A lone glycine, with no side chain to get in a neighbour's way, sits among the lysines, arginines and hydrophobic residues of this site on an HTH MarR-type domain-containing protein.

The target sequence is: MSNSIDAKYEASLARRPNSLARLLNLLKKDVDLRLIEKIQERGYINFKLGEMVLLVNIDAQGTINNELAKKARISKQAMSKVVKSLEAAGYISTRKHDTDNRASIIFLTEKGKELMINASDAVEEIHARYTAMIGEEDMLQLKRIMAKLYNSLDEK

The starting design, a 65-residue minibinder, is: SNAEDLQDAIDHLRFLQSKVDPDSPVYKEAQALIDELQRKKANGGKLTDADADRILDIFNKVLLS

Backbone model:
């Protein structure tokens, strides 16, 4: 019968371990798991990765709620839950938009900035561990090439 | 509108599904919720707080999977 489909499928399996998509996913998961672990070690016990994704997308000047949902790639209803939790924990504050009372602007508090500084330090520790594993030259090239690819996606 | 909110949530869950292995538990959880929200949309229902909690839970699981 049709052996060509089976052969194509088997060939596709041979490509899977080294596919860019798989490698990116595995590396991202390792970074994310290590980051959460390090943040929890620093006293942020109940902090979840989804909350970090929201926080990292808040600009220094504040971020409008609809823009934050877009940046974090989260539904508006789910984002409202995270915002409420982060505000109750003291990491963010909100205020109404000056010209549109239906919009809100979300800001990091001093406590939220402190968390983000700790998160930045944790990322540096993770990068140092990777550098020890593959060497400074390879790590620098990896970061450079990834940035080059990402910047090419925008086509601004 | 209620239908737009449900569709937004469904679209978001399908995006989250695209980030994980189809055989994974979180993929199946997302699919189950998609099916429920599609039925709600067909019946004129609305996205509830409980639905939003489930979406957030799936979001966090996808980030770790």
């Amino acid at each position: 019968m049709s052996n060509s489909i089976d052969a194509k499928y088997e060939a596709s399996l041979a490509r899977r371990p080294n596919s860019l998509a798989r490698l990116l996913n595995l590396l991202k998961k390792d970074v994310d798991l290590r980051l959460i672990e390090k943040i929890q070690e620093r006293g942020y016990i109940n902090f979840k990765l989804g909350e970090m994704v929201l926080l990292v997308n808040i600009d220094a000047q504040g971020t409008i709620n609809n823009e934050l949902a877009k940046k974090a790639r989260i539904s508006k209803q789910a984002m409202s839950k995270v915002v409420k939790s982060l505000e109750a924990a003291g990491y963010i504050s909100t205020r109404k938009h000056d010209t549109d009372n239906r919009a809100s602007i979300i800001f990091l508090t001093e406590k939220g900035k402190e968390l983000m500084i700790n998160a930045s330090d944790a990322v540096e520790e993770i990068h140092a561990r990777y550098t020890a594993m593959i060497g400074e030259e390879d790590m620098l090239q990896l970061k450079r090439i990834m940035a080059k690819l990402y910047n090419s996606l925008d086509e601004k | 509108s209620n239908a737009e909110d449900l569709q937004d949530a469904i679209d978001h869950l399908r995006f989250l599904q695209s980030k994980v292995d189809p055989d994974s538990p979180v993929y199946k959880e997302a699919q189950a919720l998609i099916d429920e929200l599609q039925r709600k949309k067909a019946n004129g229902g609305k996205l509830t707080d409980a639905d939003a909690d489930r979406i957030l839970d799936i979001f966090n699981k996808v980030l770790l999977s």

Every structure and binding outcome here is computed, not measured. Each candidate mutates the best design so far, called the parent. Mutations always belong to the binder.

## Candidate 1

Is this binder improved by Asp49Met, Asp53Tyr and Leu64Met? It appears not; predicted binding worsens. These third-helix mutations remove two negative charges, which may be unhelpful near a basic surface. Neither design is placed reliably on the target, however, so contacts cannot explain the loss. The starting design remains the parent.

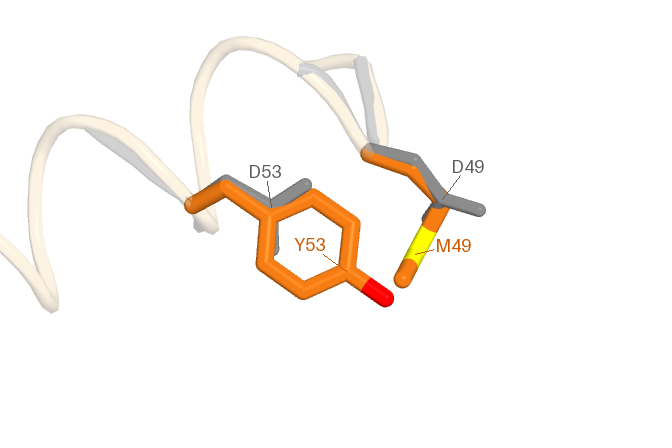
Asp53Tyr and Asp49Met, with the old binder laid onto the new pose, show old side chains in gray and new ones in orange, while no target residue (blue elsewhere) is near enough to draw. Dashes in these pictures mark polar contacts in a single prediction; the text follows the consensus of the predictions, so the two can differ.

## Candidate 2

How is binding affected by Phe15Tyr and Asn60Glu? Positively, according to the prediction. A defined complex now emerges. The binder's Tyr15, in the first helix, rests against the target's Arg73. Its Glu60, in the third, meets the target's Lys48 and hydrogen-bonds to the backbone of Gly50. An acid plausibly suits that lysine, though neither mutation is tested alone. Both are carried forward.

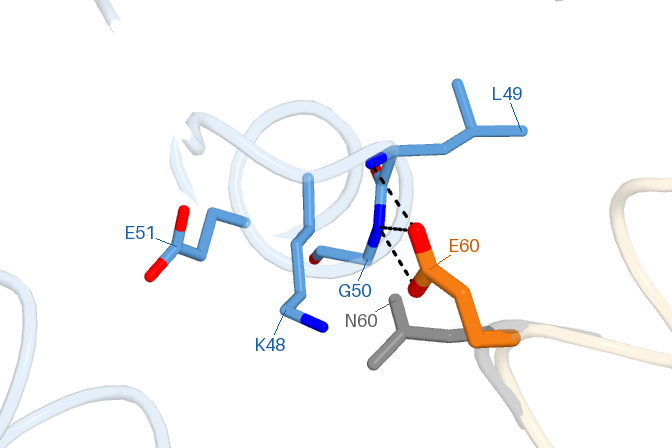
Asn60Glu is shown with the target's Lys48, Leu49 and Gly50.

## Candidate 3

Are His12Tyr and Phe59Gln favourable or unfavourable for binding? Neither; the prediction looks neutral. Tyrosine keeps histidine's contact with the target's Ile74 and Ser75 but loses its hydrogen bonds to the backbone of Arg73 and Ser75. Gln59 only grazes the target's Gly50 and Ile74, where phenylalanine lay against both and Val53. These losses do not explain the unchanged result, and the parent stays.

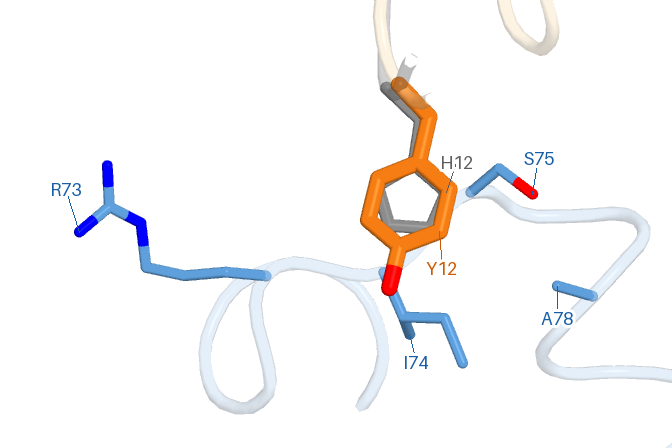
His12Tyr is shown with the target's Arg73, Ile74 and Ser75.

## Candidate 4

What's the likely effect of Asp5Trp and Leu56Phe? Likely a gain in predicted binding. Asp5 hydrogen-bonded to the target's Gln77; tryptophan lies against Lys76 and Gln77 and bonds to the latter through its backbone. Leu56 touched the target's Ala78, Lys81 and Val82, whereas phenylalanine keeps Val82 and reaches Lys48, Gly50 and Ile74. The larger rings may bury more surface, offsetting a lost salt bridge between the binder's Asp49 and the target's Lys81. This becomes the parent.

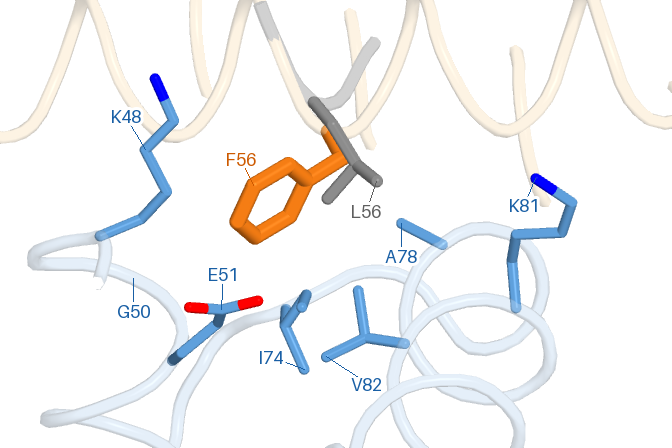
Leu56Phe is shown with the target's Lys48, Gly50, Ile74 and Val82.

## Candidate 5

Do Glu60Asn and Leu64Met improve this binder? It appears not; predicted binding worsens sharply. In the parent, Glu60 hydrogen-bonds to the backbone of the target's Leu49 and Gly50, and Leu64 touches Leu49. A shorter, neutral amide and a more flexible methionine may hold this patch less well, but the candidate has no dependable placement to inspect. It is discarded.

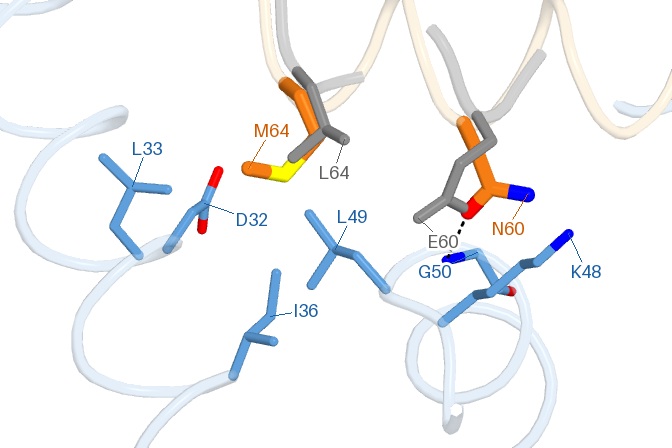
Glu60Asn and Leu64Met are shown with the target's Lys48, Leu49 and Gly50.

## Candidate 6

How is binding affected by Ala52Ile, Ile55Phe and Leu63Tyr? Very negatively, in the model. The original third-helix residues touch the target's Lys81, Ala78 and Leu49, respectively. All three grow, and the complex becomes uncertain. Crowding is possible, though no single mutation can be blamed. The parent stands.

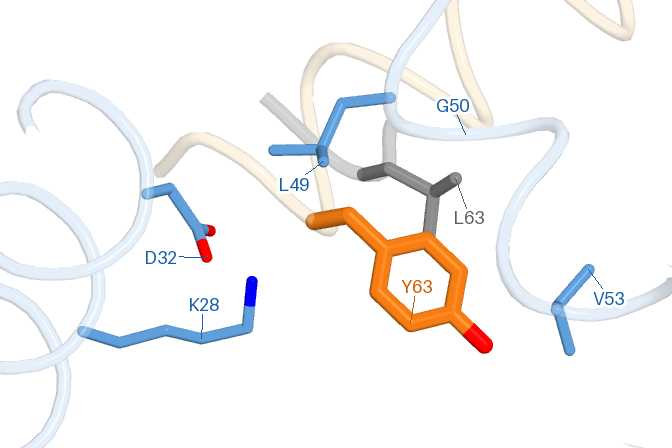
Leu63Tyr is shown with the target's Asp32, Leu49 and Val53.

## Candidate 7

Are Asp49Val, Asp53Asn and Phe56Tyr favourable or unfavourable? Strongly unfavourable for predicted binding. The parent's Asp49 touches the target's Lys81, and its Asp53 forms a salt bridge with that lysine. Removing both charges while adding a hydroxyl near the target's Ile74 and Val82 could spoil both polar and hydrophobic contacts. No trustworthy arrangement results, and the mutations are dropped.

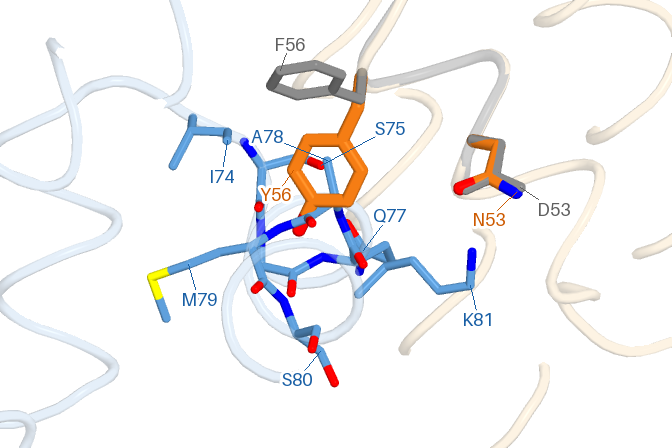
Phe56Tyr and Asp53Asn, laid onto the parent's pose, are shown with the target's Ile74, Ala78 and Lys81.

## Candidate 8

What's the likely effect of Tyr15Phe and Phe56Leu? Likely a large loss in modelled binding. Phe15 still meets the target's Arg73, but Leu56 gives up Lys48, Gly50 and Ile74, touching only Ala78 and Val82. The binder's Phe59 also loses the target's Gly50 and Arg73. Thinner contact here may outweigh the restored salt bridge from the binder's Asp49. The parent is kept.

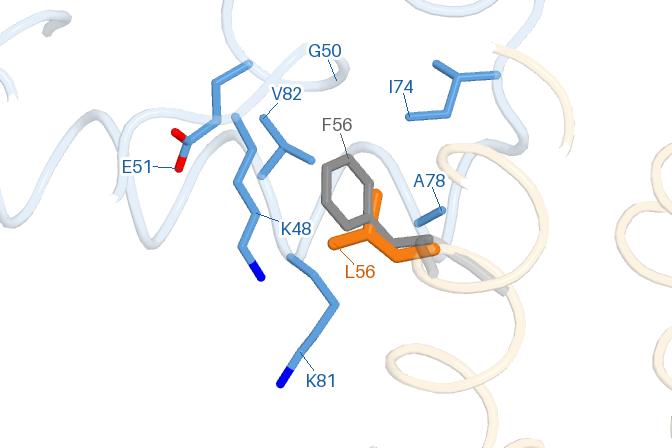
Phe56Leu is shown with the target's Gly50, Ile74, Ala78 and Val82.

## Candidate 9

Is this binder improved by Ile55Glu, Phe59Tyr and Glu60Trp? It appears not; computed binding is far worse. A charge replaces the isoleucine against the target's Ala78, the ring beside Gly50, Arg73 and Ile74 gains a hydroxyl, and a bulky indole replaces the backbone-bonding glutamate. Any of these might explain why the binder cannot be placed with confidence. None is retained.

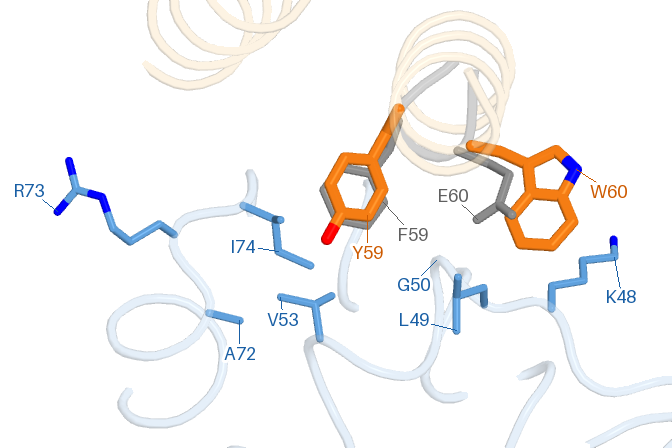
Phe59Tyr and Glu60Trp are shown with the target's Lys48, Gly50, Arg73 and Ile74.

## Candidate 10

How is binding affected by Ala9Ile, Ile55Glu and Glu60Met? Very negatively, the prediction says. The small alanine against the target's Gln77 grows, a charge again replaces the hydrophobic contact with Ala78, and methionine lacks glutamate's hydrogen-bonding oxygens. With no reliable complex, these remain possible causes only. The parent continues.

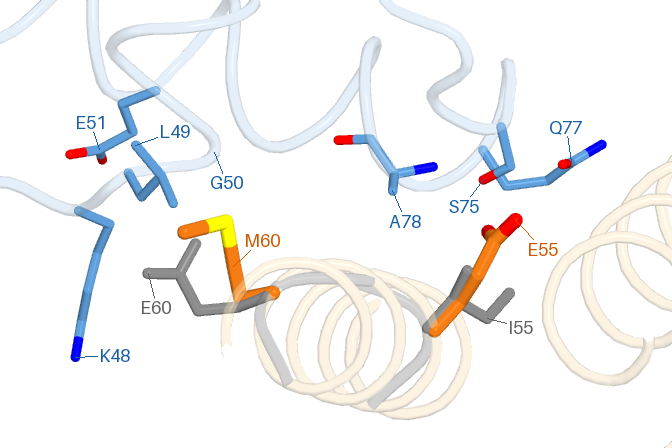
Glu60Met and Ile55Glu, laid onto the parent's pose, are shown with the target's Lys48, Gly50 and Ala78.

## Candidate 11

Are Asp8His and Ala52Lys favourable or unfavourable? Strongly unfavourable, as modelled, with no clear binding position. The parent's Asp8 hydrogen-bonds to the target's Gln77, and its Ala52 touches Lys81. Losing an acid and putting lysine beside lysine probably suits this basic surface poorly. Both mutations are set aside.

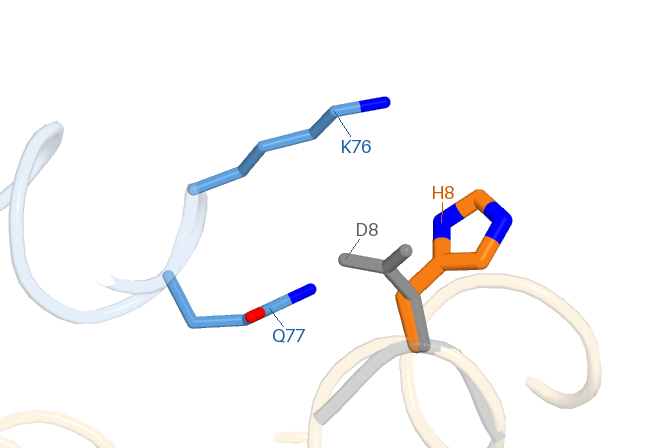
Asp8His, laid onto the parent's pose, is shown with the target's Lys76 and Gln77.

## Candidate 12

What's the likely effect of Tyr15Phe, Phe56Leu and Glu60Asn? Likely a loss in predicted binding. Phe15 keeps the target's Arg73, and Leu56 again retreats to Ala78 and Val82. Asn60 holds the backbone bond to the target's Gly50 but loses Leu49. The drop is smaller than in candidate 8, which differs only in keeping Glu60, so glutamate is not always preferable. The parent remains.

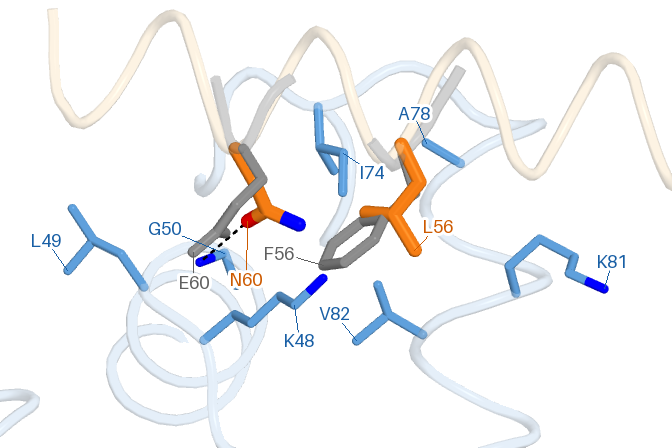
Phe56Leu and Glu60Asn are shown with the target's Lys48, Gly50, Ala78 and Val82.

## Candidate 13

Do Leu47Ile and Ile55Val improve this binder? It appears not; predicted binding falls steeply. The parent's Leu47, in a loop, touches the target's Gln77, and its Ile55 touches Ala78. The replacements stay hydrophobic, yet the placement becomes unreliable, suggesting that exact shape matters at one or both positions. Neither is kept.

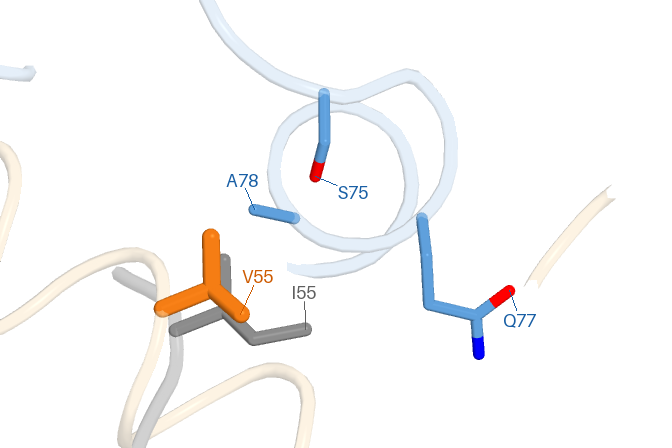
Ile55Val is shown with the target's Ser75, Gln77 and Ala78.

## Candidate 14

How is binding affected by His12Phe and Ala52Ile? Very negatively, by prediction, and the complex is no longer well defined. Phenylalanine cannot make histidine's bonds to the backbone of the target's Arg73 and Ser75, while isoleucine adds bulk beside Lys81. Candidate 3 lost those bonds without harm, so they are an incomplete explanation. The parent holds.

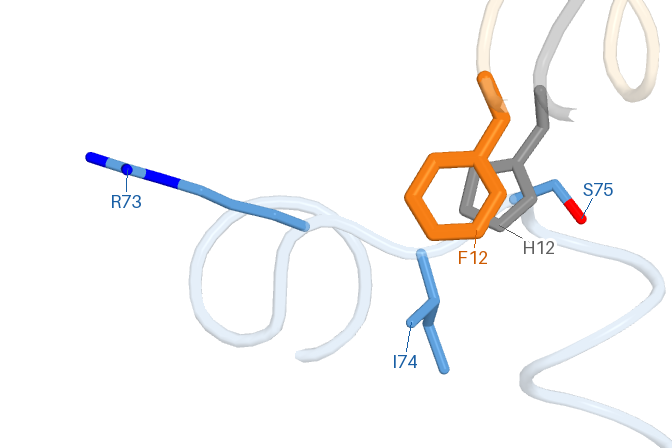
His12Phe is shown with the target's Arg73, Ile74 and Ser75.

## Candidate 15

Are Ala52His and Phe59Leu favourable or unfavourable? Strongly unfavourable for computed binding. A polar ring replaces the alanine beside the target's Lys81, and leucine replaces the ring against Gly50, Arg73 and Ile74. There is no credible arrangement to reveal which matters, and the candidate is dropped.

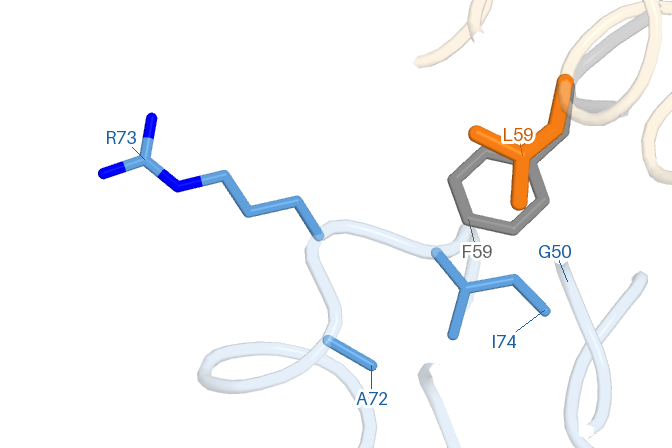
Phe59Leu, laid onto the parent's pose, is shown with the target's Gly50, Arg73 and Ile74.

## Candidate 16

What's the likely effect of Ala52Ile, Phe56Leu and Phe59Gln? Likely a gain in predicted binding. Ile52 extends alanine's contact with the target's Lys81 to Gln77 and Ala78. Leu56 settles against the target's Ala78, Lys81 and Val82, while Gln59 merely brushes Gly50 and Ile74. The binder's His12 gains a hydrogen bond to the target's Ser75, and its Asp8 trades a bond to Gln77 for one to the backbone of Lys76.

Ile52 and Leu56 each appeared in losing candidates. Lying one helical turn apart, they may fit best together, though Gln59 could also contribute. All three are carried forward.

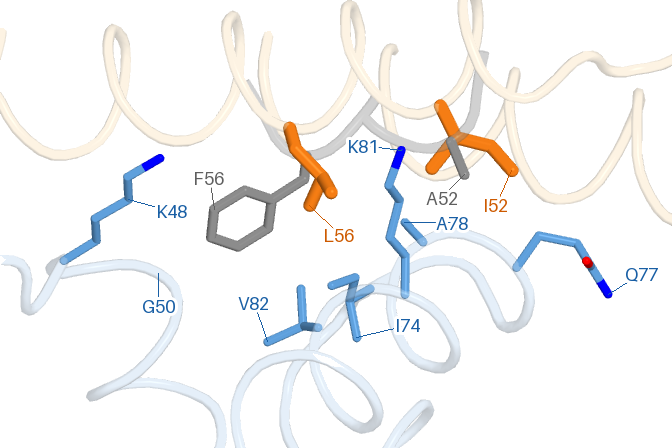
Phe56Leu and Ala52Ile are shown with the target's Gln77, Ala78, Lys81 and Val82.

## Candidate 17

Is this binder improved by Trp5Asp and Tyr15Phe? It appears not; predicted binding hardly changes. Asp5 keeps tryptophan's contact with the target's Gln77 and adds a hydrogen bond, while Phe15 meets Arg73 as tyrosine did. Neither the indole nor the hydroxyl seems essential here. The parent is retained.

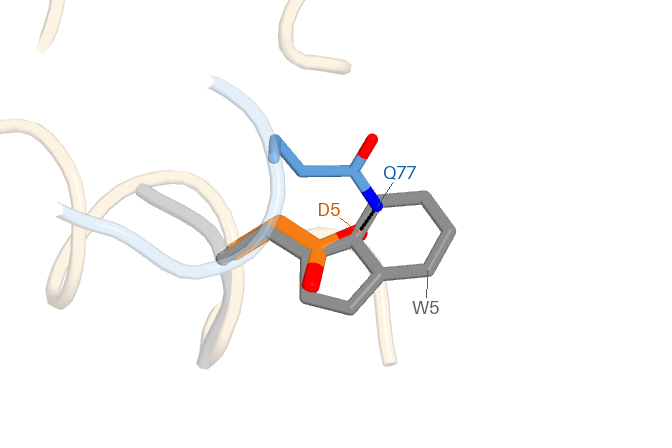
Trp5Asp is shown with the target's Gln77.

## What this target wants

Candidate 16 is the best design, with a confidently modelled interface and far better predicted binding than the start. It carries Asp5Trp, Phe15Tyr, Ala52Ile, Phe59Gln and Asn60Glu.

Its sequence is: SNAEWLQDAIDHLRYLQSKVDPDSPVYKEAQALIDELQRKKANGGKLTDADIDRILDIQEKVLLS

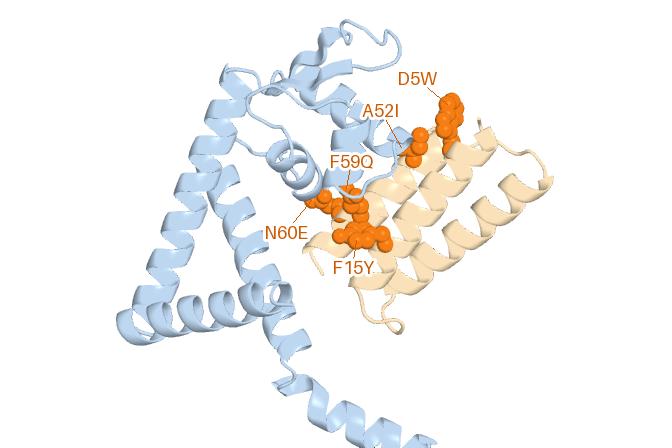
The final complex shows the target in pale blue, the binder in pale orange and side chains that differ from the start as orange spheres.

On the binder's third helix, the predictions favour Ile52 and Leu56 together, alongside Gln59, covering the target's Ala78, Lys81 and Val82. The binder's Asp49 and Asp53 supply salt bridges to that lysine. Its Glu60 bonds to the backbone of the target's Leu49 and Gly50, with the hydrophobic Leu63 and Leu64 resting against Leu49.

On the first helix, the favoured design uses the polar Asp8 and His12 to hydrogen-bond around the target's Ser75 and Lys76, and an aromatic ring at position 15 against Arg73. Position 5 tolerates tryptophan or aspartate beside the target's Gln77.

The predictions discourage removing the acids or adding positive charge near the target's Lys81, replacing the binder's Ile55, and shrinking position 56 without refitting its neighbours. Because every candidate combines mutations, these preferences apply to combinations more securely than to single residues.